Biochemist: This site on the Longibacter salinarum nucleotidyltransferase sets greasy helical side chains beside polar and charged strands and loops. How does a nanobody cover the former without stranding the latter's hydrogen-bonding groups?

The target sequence: MRIRDVPESDATRRLSTFTRLPANSERTESALESARSTLEDIYGDRLIRLILFGSHARGDAHADSDVDLLVVLEGSVDPYEEARRTSGVVVDAAVEQGVALSLTHLSASDWMDTTRSFVRNARRDGVEL

The starting nanobody: QVQLVESGGGLVQTGDSLRLSCAASGRTFSIYFMGWFRQAPGKERELVAAIDFSDGTIYYADFAKGRFTISRDNAKNMLYLRMSSLKPEDTAVYYCAAFAPVPTGGISGDYPYWGQGTQVTVSS

Structure prediction before any mutation:
């Protein structure tokens, strides 16, 4: 699988291949690919960025680490509505790959707000999928 | 936000049965998925069984089918795992997990919550 070209604009870095994530199991890579495909189907053009962050992005994940995904969306974000829309992604990862996904939904405008430490950390360490 | 406490682990012999319990507290109304995972030494954490609260669908890992039964008591906010015909290969720390949205007021998300784990050891 080829990683889609995305402008290298905001402190995120790109992997040369999606399937070559450092120190990750095949089940983690499978879960990420399935999640990406499903999130693209759910959101379409509303999906601005999908970013792996946290320990898996830094390469220091343990075998029991959650897989942290940031879903950057056009327009307003209501956490209960977005969780409802994406709960199947979380369930499928757990059931099919045994992977615990943590999803964070963030508006594109909030993603631009670098006064938030979460945003700065994700921009520094994150890997766009 | 959600706290999970497991109990019921212990040392048993091959062929024995054991019942694990998980008590959920806090903001439990938003939990949409709960399950049991296990982790043996040197192995990745793996799903054992789970319930999707939205439609009641129950999932089992292949190794659990026919031997383990997951159930819940919504009135008591309890999740159970009855394990029968236990084998040494079932030796692991068993974790209860719940998946729920985080409320507004910060960066919103959908996070797994984990208990502390309960050790199950099956001797030959």
């Amino acid at each position: 699988m080829r990683i889609r070209d995305v402008p290298e604009s905001d402190a995120t870095r790109r992997l040369s291949t999606f399937t070559r994530l450092p120190a990750n199991s095949e089940r983690t890579e499978s879960a990420l690919e399935s999640a990406r495909s499903t999130l693209e189907d759910i959101y379409g053009d509303r999906l601005i960025r999908l970013i792996l962050f946290g320990s898996h992005a830094r390469g220091d994940a343990h075998a029991d680490s959650d897989v942290d995904l940031l879903v950057v969306l056009e327009g307003s974000v209501d956490p209960y509505e977005e969780a409802r829309r994406t709960s199947g992604v979380v369930v499928d990862a757990a059931v099919e790959q045994g992977v615990a996904l943590s999803l964070t939904h963030l508006s594109a405008s909030d993603w631009m707000d670098t006064t938030r430490s979460f945003v700065r950390n994700a921009r520094r360490d994150g890997v766009e999928l | 936000q959600v706290q999970l406490v497991e109990s019921g682990g212990g040392l048993v012999q091959t062929g024995d049965s054991l019942r694990l319990s998980c008590a959920a507290s806090g903001r439990t109304f938003s939990i949409y998925f709960m399950g049991w995972f296990r982790q043996a030494p040197g192995k990745e954490r793996e799903l054992v069984a789970a319930i999707d609260f939205s439609d009641g669908t129950i999932y089992y890992a292949d190794f659990a089918k026919g031997r383990f039964t997951i159930s819940r008591d919504n009135a008591k906010n309890m999740l159970y795992l009855r394990m029968s015909s236990l084998k040494p290969e079932d030796t692991a720390v068993y974790y209860c997990a719940a998946f729920a949205p985080v409320p507004t007021g910060g960066i919103s998300g959908d996070y797994p919550y984990w208990g502390q784990g309960t050790q199950v050891t099956v001797s030959s």

Structural biologist: Every structure and outcome here is computed, and none has been checked by experiment. Numbering runs sequentially along each chain, without an antibody scheme. Initially, the binder's CDR1 and CDR2 face a target helix bearing Val90, Val91 and Val95, CDR3 runs along the target strand around Leu103, and the framework meets the target's Arg27, Asp64 and Asp66.

Biochemist: What does the replacement D110L do in CDR3?

Structural biologist: The design ranks higher and becomes the best design so far. Asp110 makes a backbone hydrogen bond with the target's Leu103. Leucine keeps it and adds packing against the target's Ala83, Ser87 and Val90, although binder Tyr32 loses Val90. That largely nonpolar patch probably suits a hydrocarbon better than a carboxylate, which is costly to remove from water.

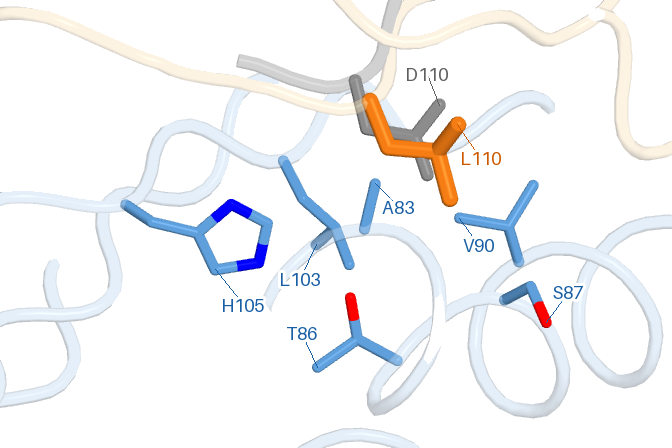
D110L beside target Ala83, Ser87, Val90 and Leu103, with the old side chain gray, the new orange and target residues blue. Dashes in these pictures mark polar contacts in a single prediction; the text goes by what most predictions agree on, which may be fewer bonds.

Biochemist: With Leu110 in place, what about R27V in CDR1 and P112L in CDR3?

Structural biologist: That design ranks far lower. Binder Arg27 had hydrogen-bonded to the target's Tyr80, and Pro112 had rested on the target's Asp66, Ala100 and Ser102. Now no reliable binding pose emerges, so this design alone cannot tell us which replacement is responsible.

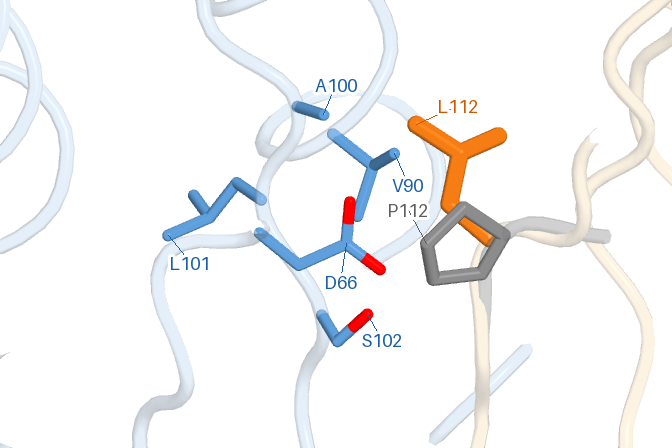
P112L near target Asp66, Ala100 and Ser102.

Biochemist: And G109M, in CDR3?

Structural biologist: It is predicted to impair binding greatly. Gly109 only grazes the target's Leu103, Thr104 and His105. Methionine packs against Thr104, but binder Tyr111 loses its hydrogen bond to that residue, and binder Phe99 and Pro112 both leave the target's Ala100. A large side chain here may disturb how the loop lies along the strand.

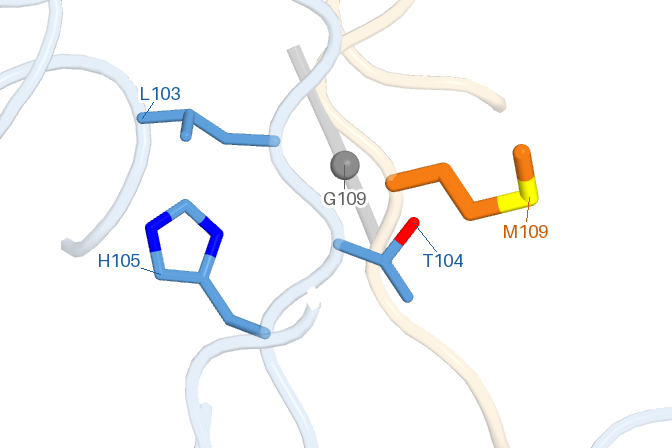
G109M near target Leu103, Thr104 and His105.

Biochemist: Suppose CDR3 takes I107V and L110D together.

Structural biologist: The modelled interaction gets much weaker. Ile107 had leaned on the target's Phe118, whereas valine finds no consistent partner. Asp110 merely brushes the target's Ser102, with the helix packing and backbone bond gone, and binder Tyr111 loses its bond too. Tyr32 regains the target's Val90, but two nonpolar anchors have been given up at once.

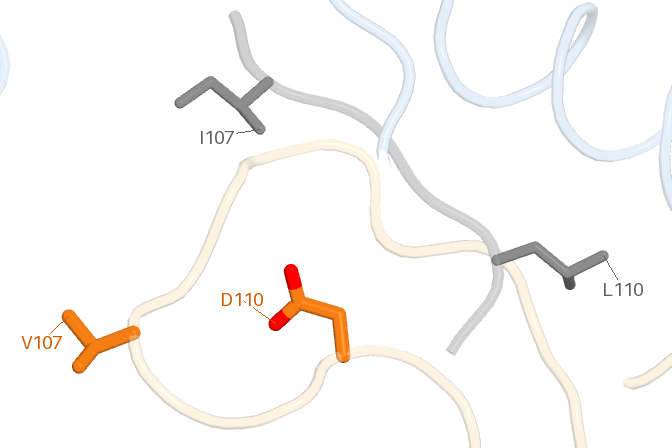
L110D and I107V, with the old binder overlaid on the new pose and no target residue near enough to draw.

Biochemist: How does R27V fare when paired with Y111T in CDR3?

Structural biologist: It ranks about level, and neither replacement is kept. Binder Val27 loses the bond to the target's Tyr80. Tyr111 had packed on the target's Leu103 and Thr104 and hydrogen-bonded to the latter; threonine bonds to Ser102 instead. Both old side chains look dispensable, which casts suspicion on P112L in the earlier pair.

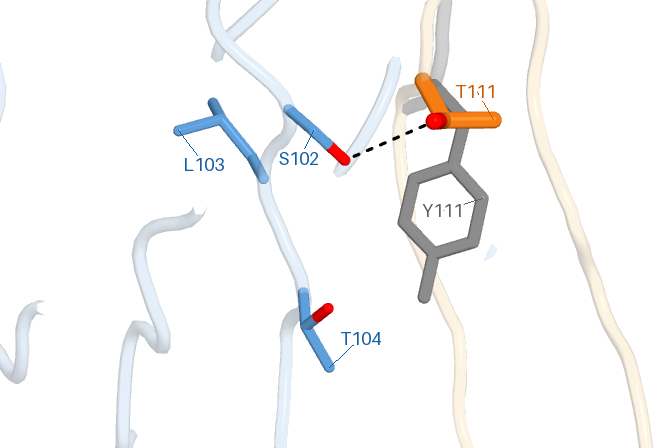
Y111T near target Ser102, Leu103 and Thr104.

Biochemist: What happens with P112E alone?

Structural biologist: It ranks far worse. Proline's contacts with the target's Asp66, Ala100 and Ser102 give way to no dependable pose at all. Glutamate would bring negative charge near Asp66, and it also removes the ring that restrains the binder's backbone. Either could contribute.

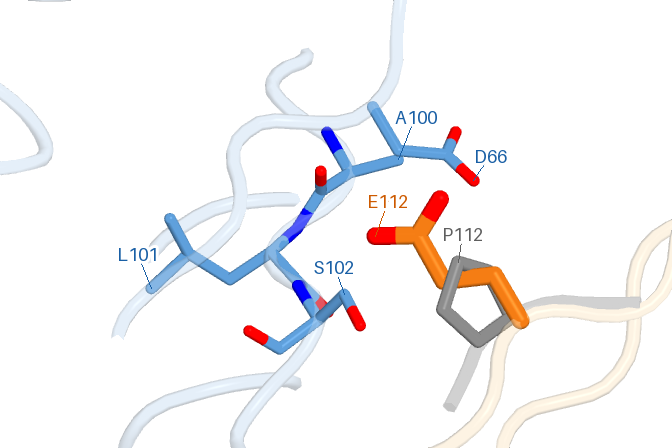
P112E overlaid on the earlier design's pose, near target Asp66, Ala100 and Ser102.

Biochemist: Over in CDR2, what about Y59I?

Structural biologist: The ranking falls a long way. Tyr59 spans the target's Val91 and Val95, while isoleucine reaches only Val95. Being hydrophobic is apparently not enough: the breadth of the aromatic ring may be what covers both valines.

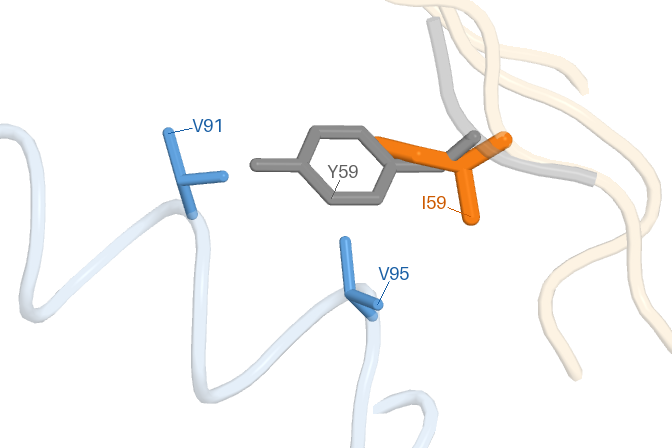
Y59I beside target Val91 and Val95.

Biochemist: And P101V with Y111R, both in CDR3?

Structural biologist: This pair is predicted to improve binding, and both replacements join Leu110 in the best design so far. Val101 keeps proline's contact with the target's Tyr80 but loses Ala83. Arg111 preserves tyrosine's hydrogen bond to the target's Thr104 without its packing, and binder Arg45 loses its salt bridge to the target's Asp66. These contacts don't explain the gain, and neither replacement can take the credit alone.

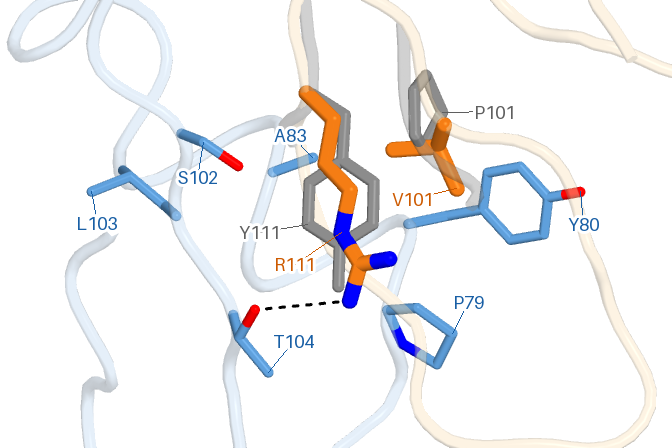
Y111R and P101V near target Tyr80, Ala83, Leu103 and Thr104.

Biochemist: From there, what do I107S and L110D do?

Structural biologist: The design ranks worse. Ile107 now packs against the target's Leu106 and Phe118, whereas serine only skims that area. Asp110 holds the backbone bond, still touches the target's Ala83 and Val90 and adds a bond to Ser102, but loses Ser87. Binder Tyr32 and Phe33 gain helix contacts while Tyr59 loses Val91. Trading two nonpolar side chains for polar ones is the likely cost, though their shares are unclear.

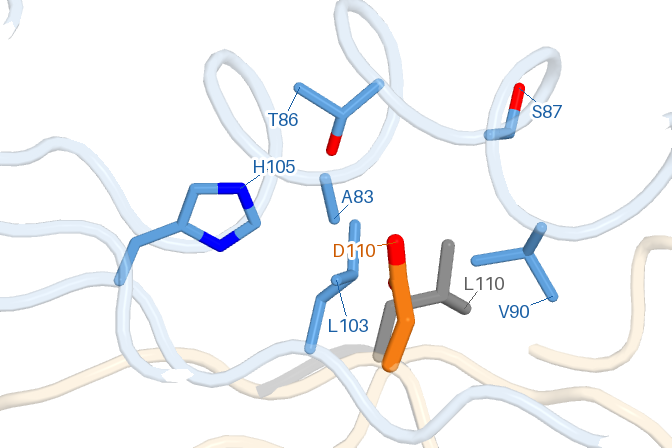
L110D near target Ala83, Ser87, Val90 and Leu103.

Biochemist: What about a positive charge, with P112K?

Structural biologist: Predicted binding becomes much weaker. Of proline's three target partners, lysine retains only Ala100 and forms no salt bridge with Asp66. Binder Leu110 gains packing on the target's Leu103, but Phe99 and Pro103 lose theirs on the target's Ala100 and Tyr80, respectively. Since leucine, glutamate and lysine all appear in much poorer designs, proline's compact, rigid shape probably matters more than charge.

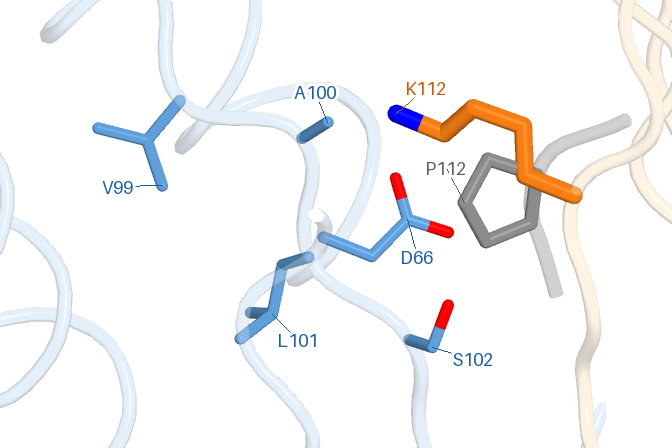
P112K near target Asp66, Ala100 and Ser102.

Biochemist: How about D52G in CDR2 with F99Q in CDR3?

Structural biologist: Together they rank lower. Asp52 hardly touches the target's Val91, and glycine makes no lasting contact. Phe99 covers the target's Val90 and Ala100; glutamine keeps Val90 and trades Ala100 for a hydrogen bond to the backbone of Leu101. That bond may not repay the lost aromatic surface, though glycine could also loosen CDR2.

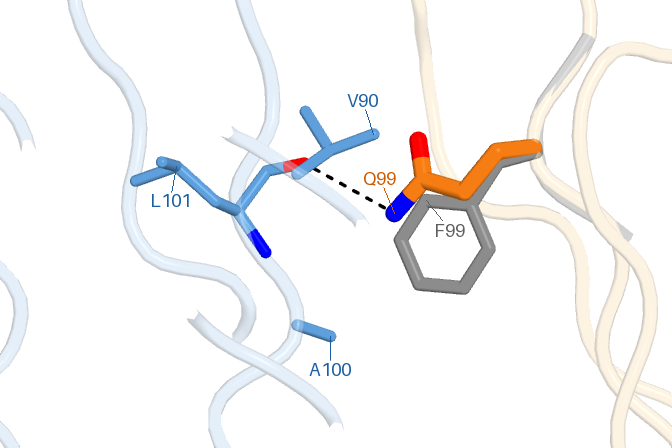
F99Q near target Val90, Ala100 and Leu101.

Biochemist: What does an aromatic ring do with G109F?

Structural biologist: The modelled interaction gets weaker. Unlike glycine, phenylalanine packs against the target's Thr104 and Phe118, but binder Ile107 loses Phe118 and settles against Arg116. New contacts from binder Gly105 to the target's Arg116 and Tyr32 to its Val90 don't compensate. As with methionine, added bulk seems to unsettle neighbouring contacts.

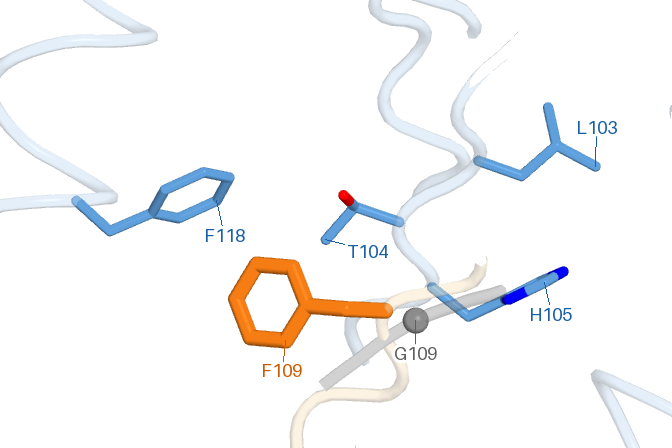
G109F near target Thr104, His105 and Phe118.

Biochemist: And trimming CDR3 with V101A?

Structural biologist: The ranking is essentially unchanged, so valine stays. Alanine gives up the packing on the target's Tyr80 and only brushes Ala83, which suggests that this valine contact contributes little.

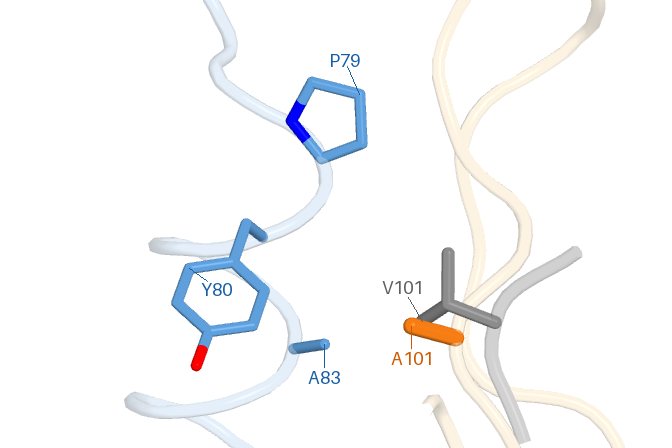
V101A near target Pro79, Tyr80 and Ala83.

Biochemist: What about Y32H in CDR1?

Structural biologist: It ranks neither better nor worse to any real degree, and tyrosine is retained. Histidine keeps the contacts with the target's Ala83 and Ser87 and adds Arg84, while binder Pro103 slips off the target's Tyr80. Either flat ring seems able to lie against this part of the helix.

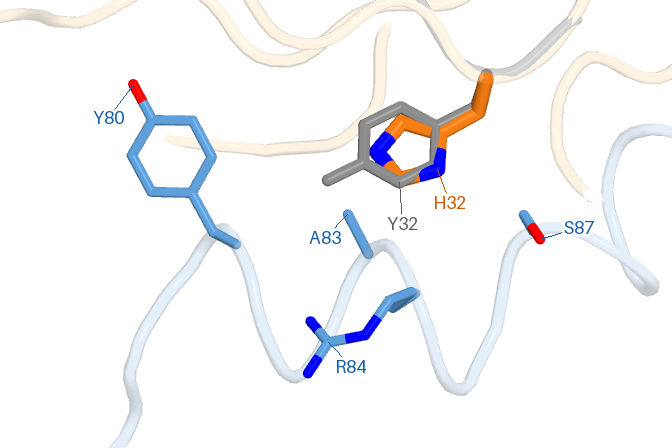
Y32H near target Ala83, Arg84 and Ser87.

Biochemist: Suppose Y59S is combined with G109F.

Structural biologist: That ranks far lower than the best design so far. Phe109 again meets the target's Thr104 and Phe118, while Ser59 keeps the target's Val95 and loses Val91. The drop exceeds that for G109F alone, pointing to an additional cost from removing Tyr59.

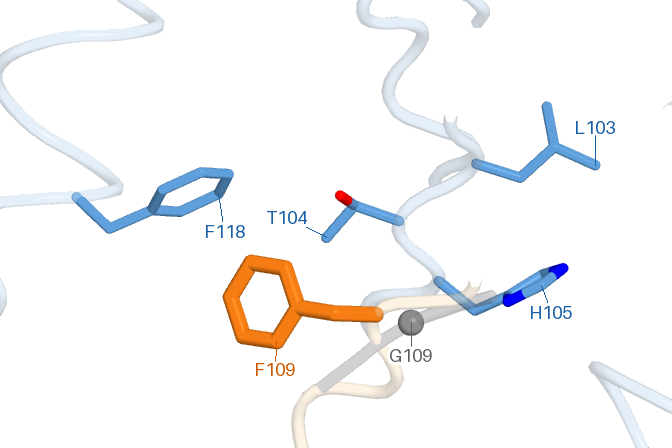
G109F near target Leu103, Thr104 and Phe118.

Biochemist: And Y59K with P103D in CDR3?

Structural biologist: These are predicted to impair binding. Lys59 also reaches the target's Val95 but not Val91, and binder Asp103 touches the target's Pro79 where proline touched Tyr80. Binder Val101 picks up Pro79 and Arg111 bonds to the target's Ser102, but Leu110 loses Ala83. The result fits a preference for tyrosine at binder position 59, without isolating it.

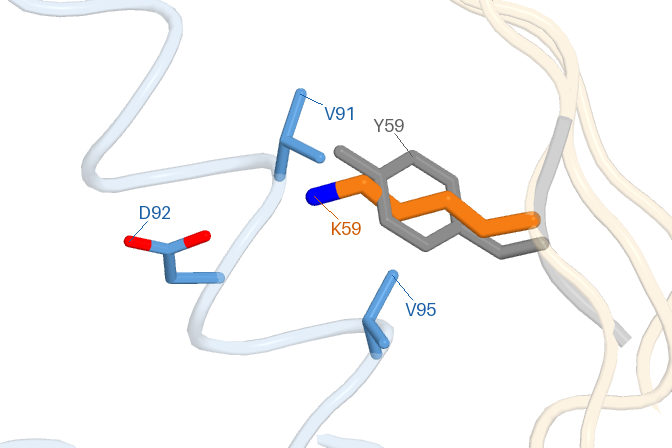
Y59K near target Val91, Asp92 and Val95.

Biochemist: What does L110R do?

Structural biologist: The design ranks much worse. Leucine's helix packing and its backbone bond to the target's Leu103 disappear, and arginine finds no stable partner. Binder Ser108 leaves the target's Pro79 and Pro112 leaves its Ala100, although Arg45 recovers its salt bridge. A long, charged side chain probably cannot settle into leucine's nonpolar niche.

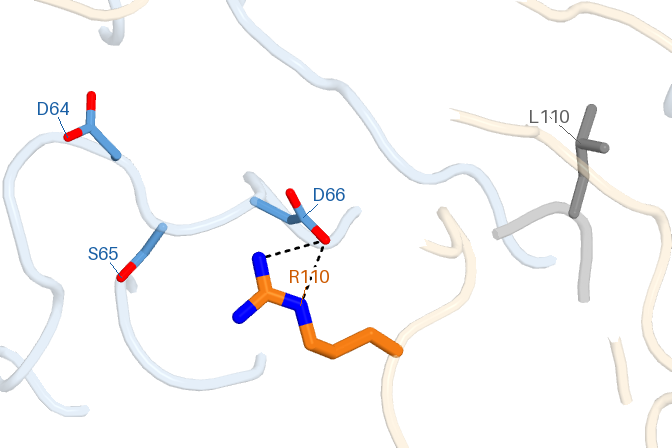
L110R near target Asp64, Ser65 and Asp66, with the old binder overlaid on the new pose.

Biochemist: Which design is best overall?

Structural biologist: The one carrying D110L, P101V and Y111R. It ranks far higher than the starting nanobody, with a confidently predicted interface.

Its sequence: QVQLVESGGGLVQTGDSLRLSCAASGRTFSIYFMGWFRQAPGKERELVAAIDFSDGTIYYADFAKGRFTISRDNAKNMLYLRMSSLKPEDTAVYYCAAFAVVPTGGISGLRPYWGQGTQVTVSS

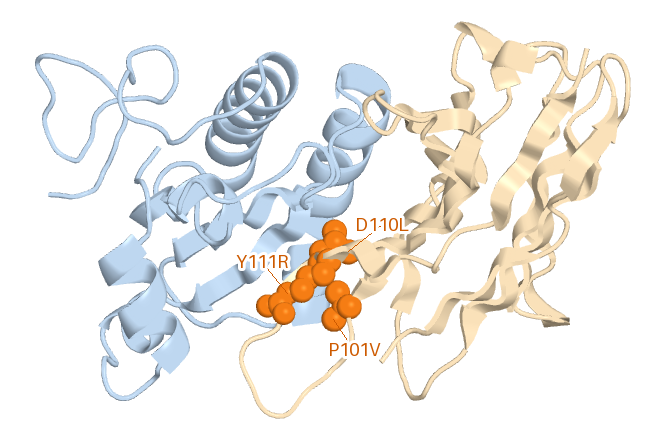
The final complex, with the target pale blue, the binder pale orange and side chains that differ from the start as orange spheres.

Biochemist: So what does this target want from a binder?

Structural biologist: The predictions favor nonpolar cover for its helix, with CDR3 fitted closely along its strand. The clearest preferences are binder Leu110 against the target's Ala83, Ser87 and Val90, Tyr59 across Val91 and Val95, and Pro112 over Asp66, Ala100 and Ser102. Paired replacements suggest keeping binder Ile107 against the target's Leu106 and Phe118, and Phe99 against Val90 and Ala100. Binder positions 27, 32, 101 and 111 look more tolerant, although Val101 and Arg111 are favored as a pair. The framework's polar contacts with the target's Arg27, Asp64 and Asp66 are present, but their importance is untested. In the binder, the predictions argue against charge at 110, bulk in place of Gly109, losing the ring at 59 and replacing Pro112.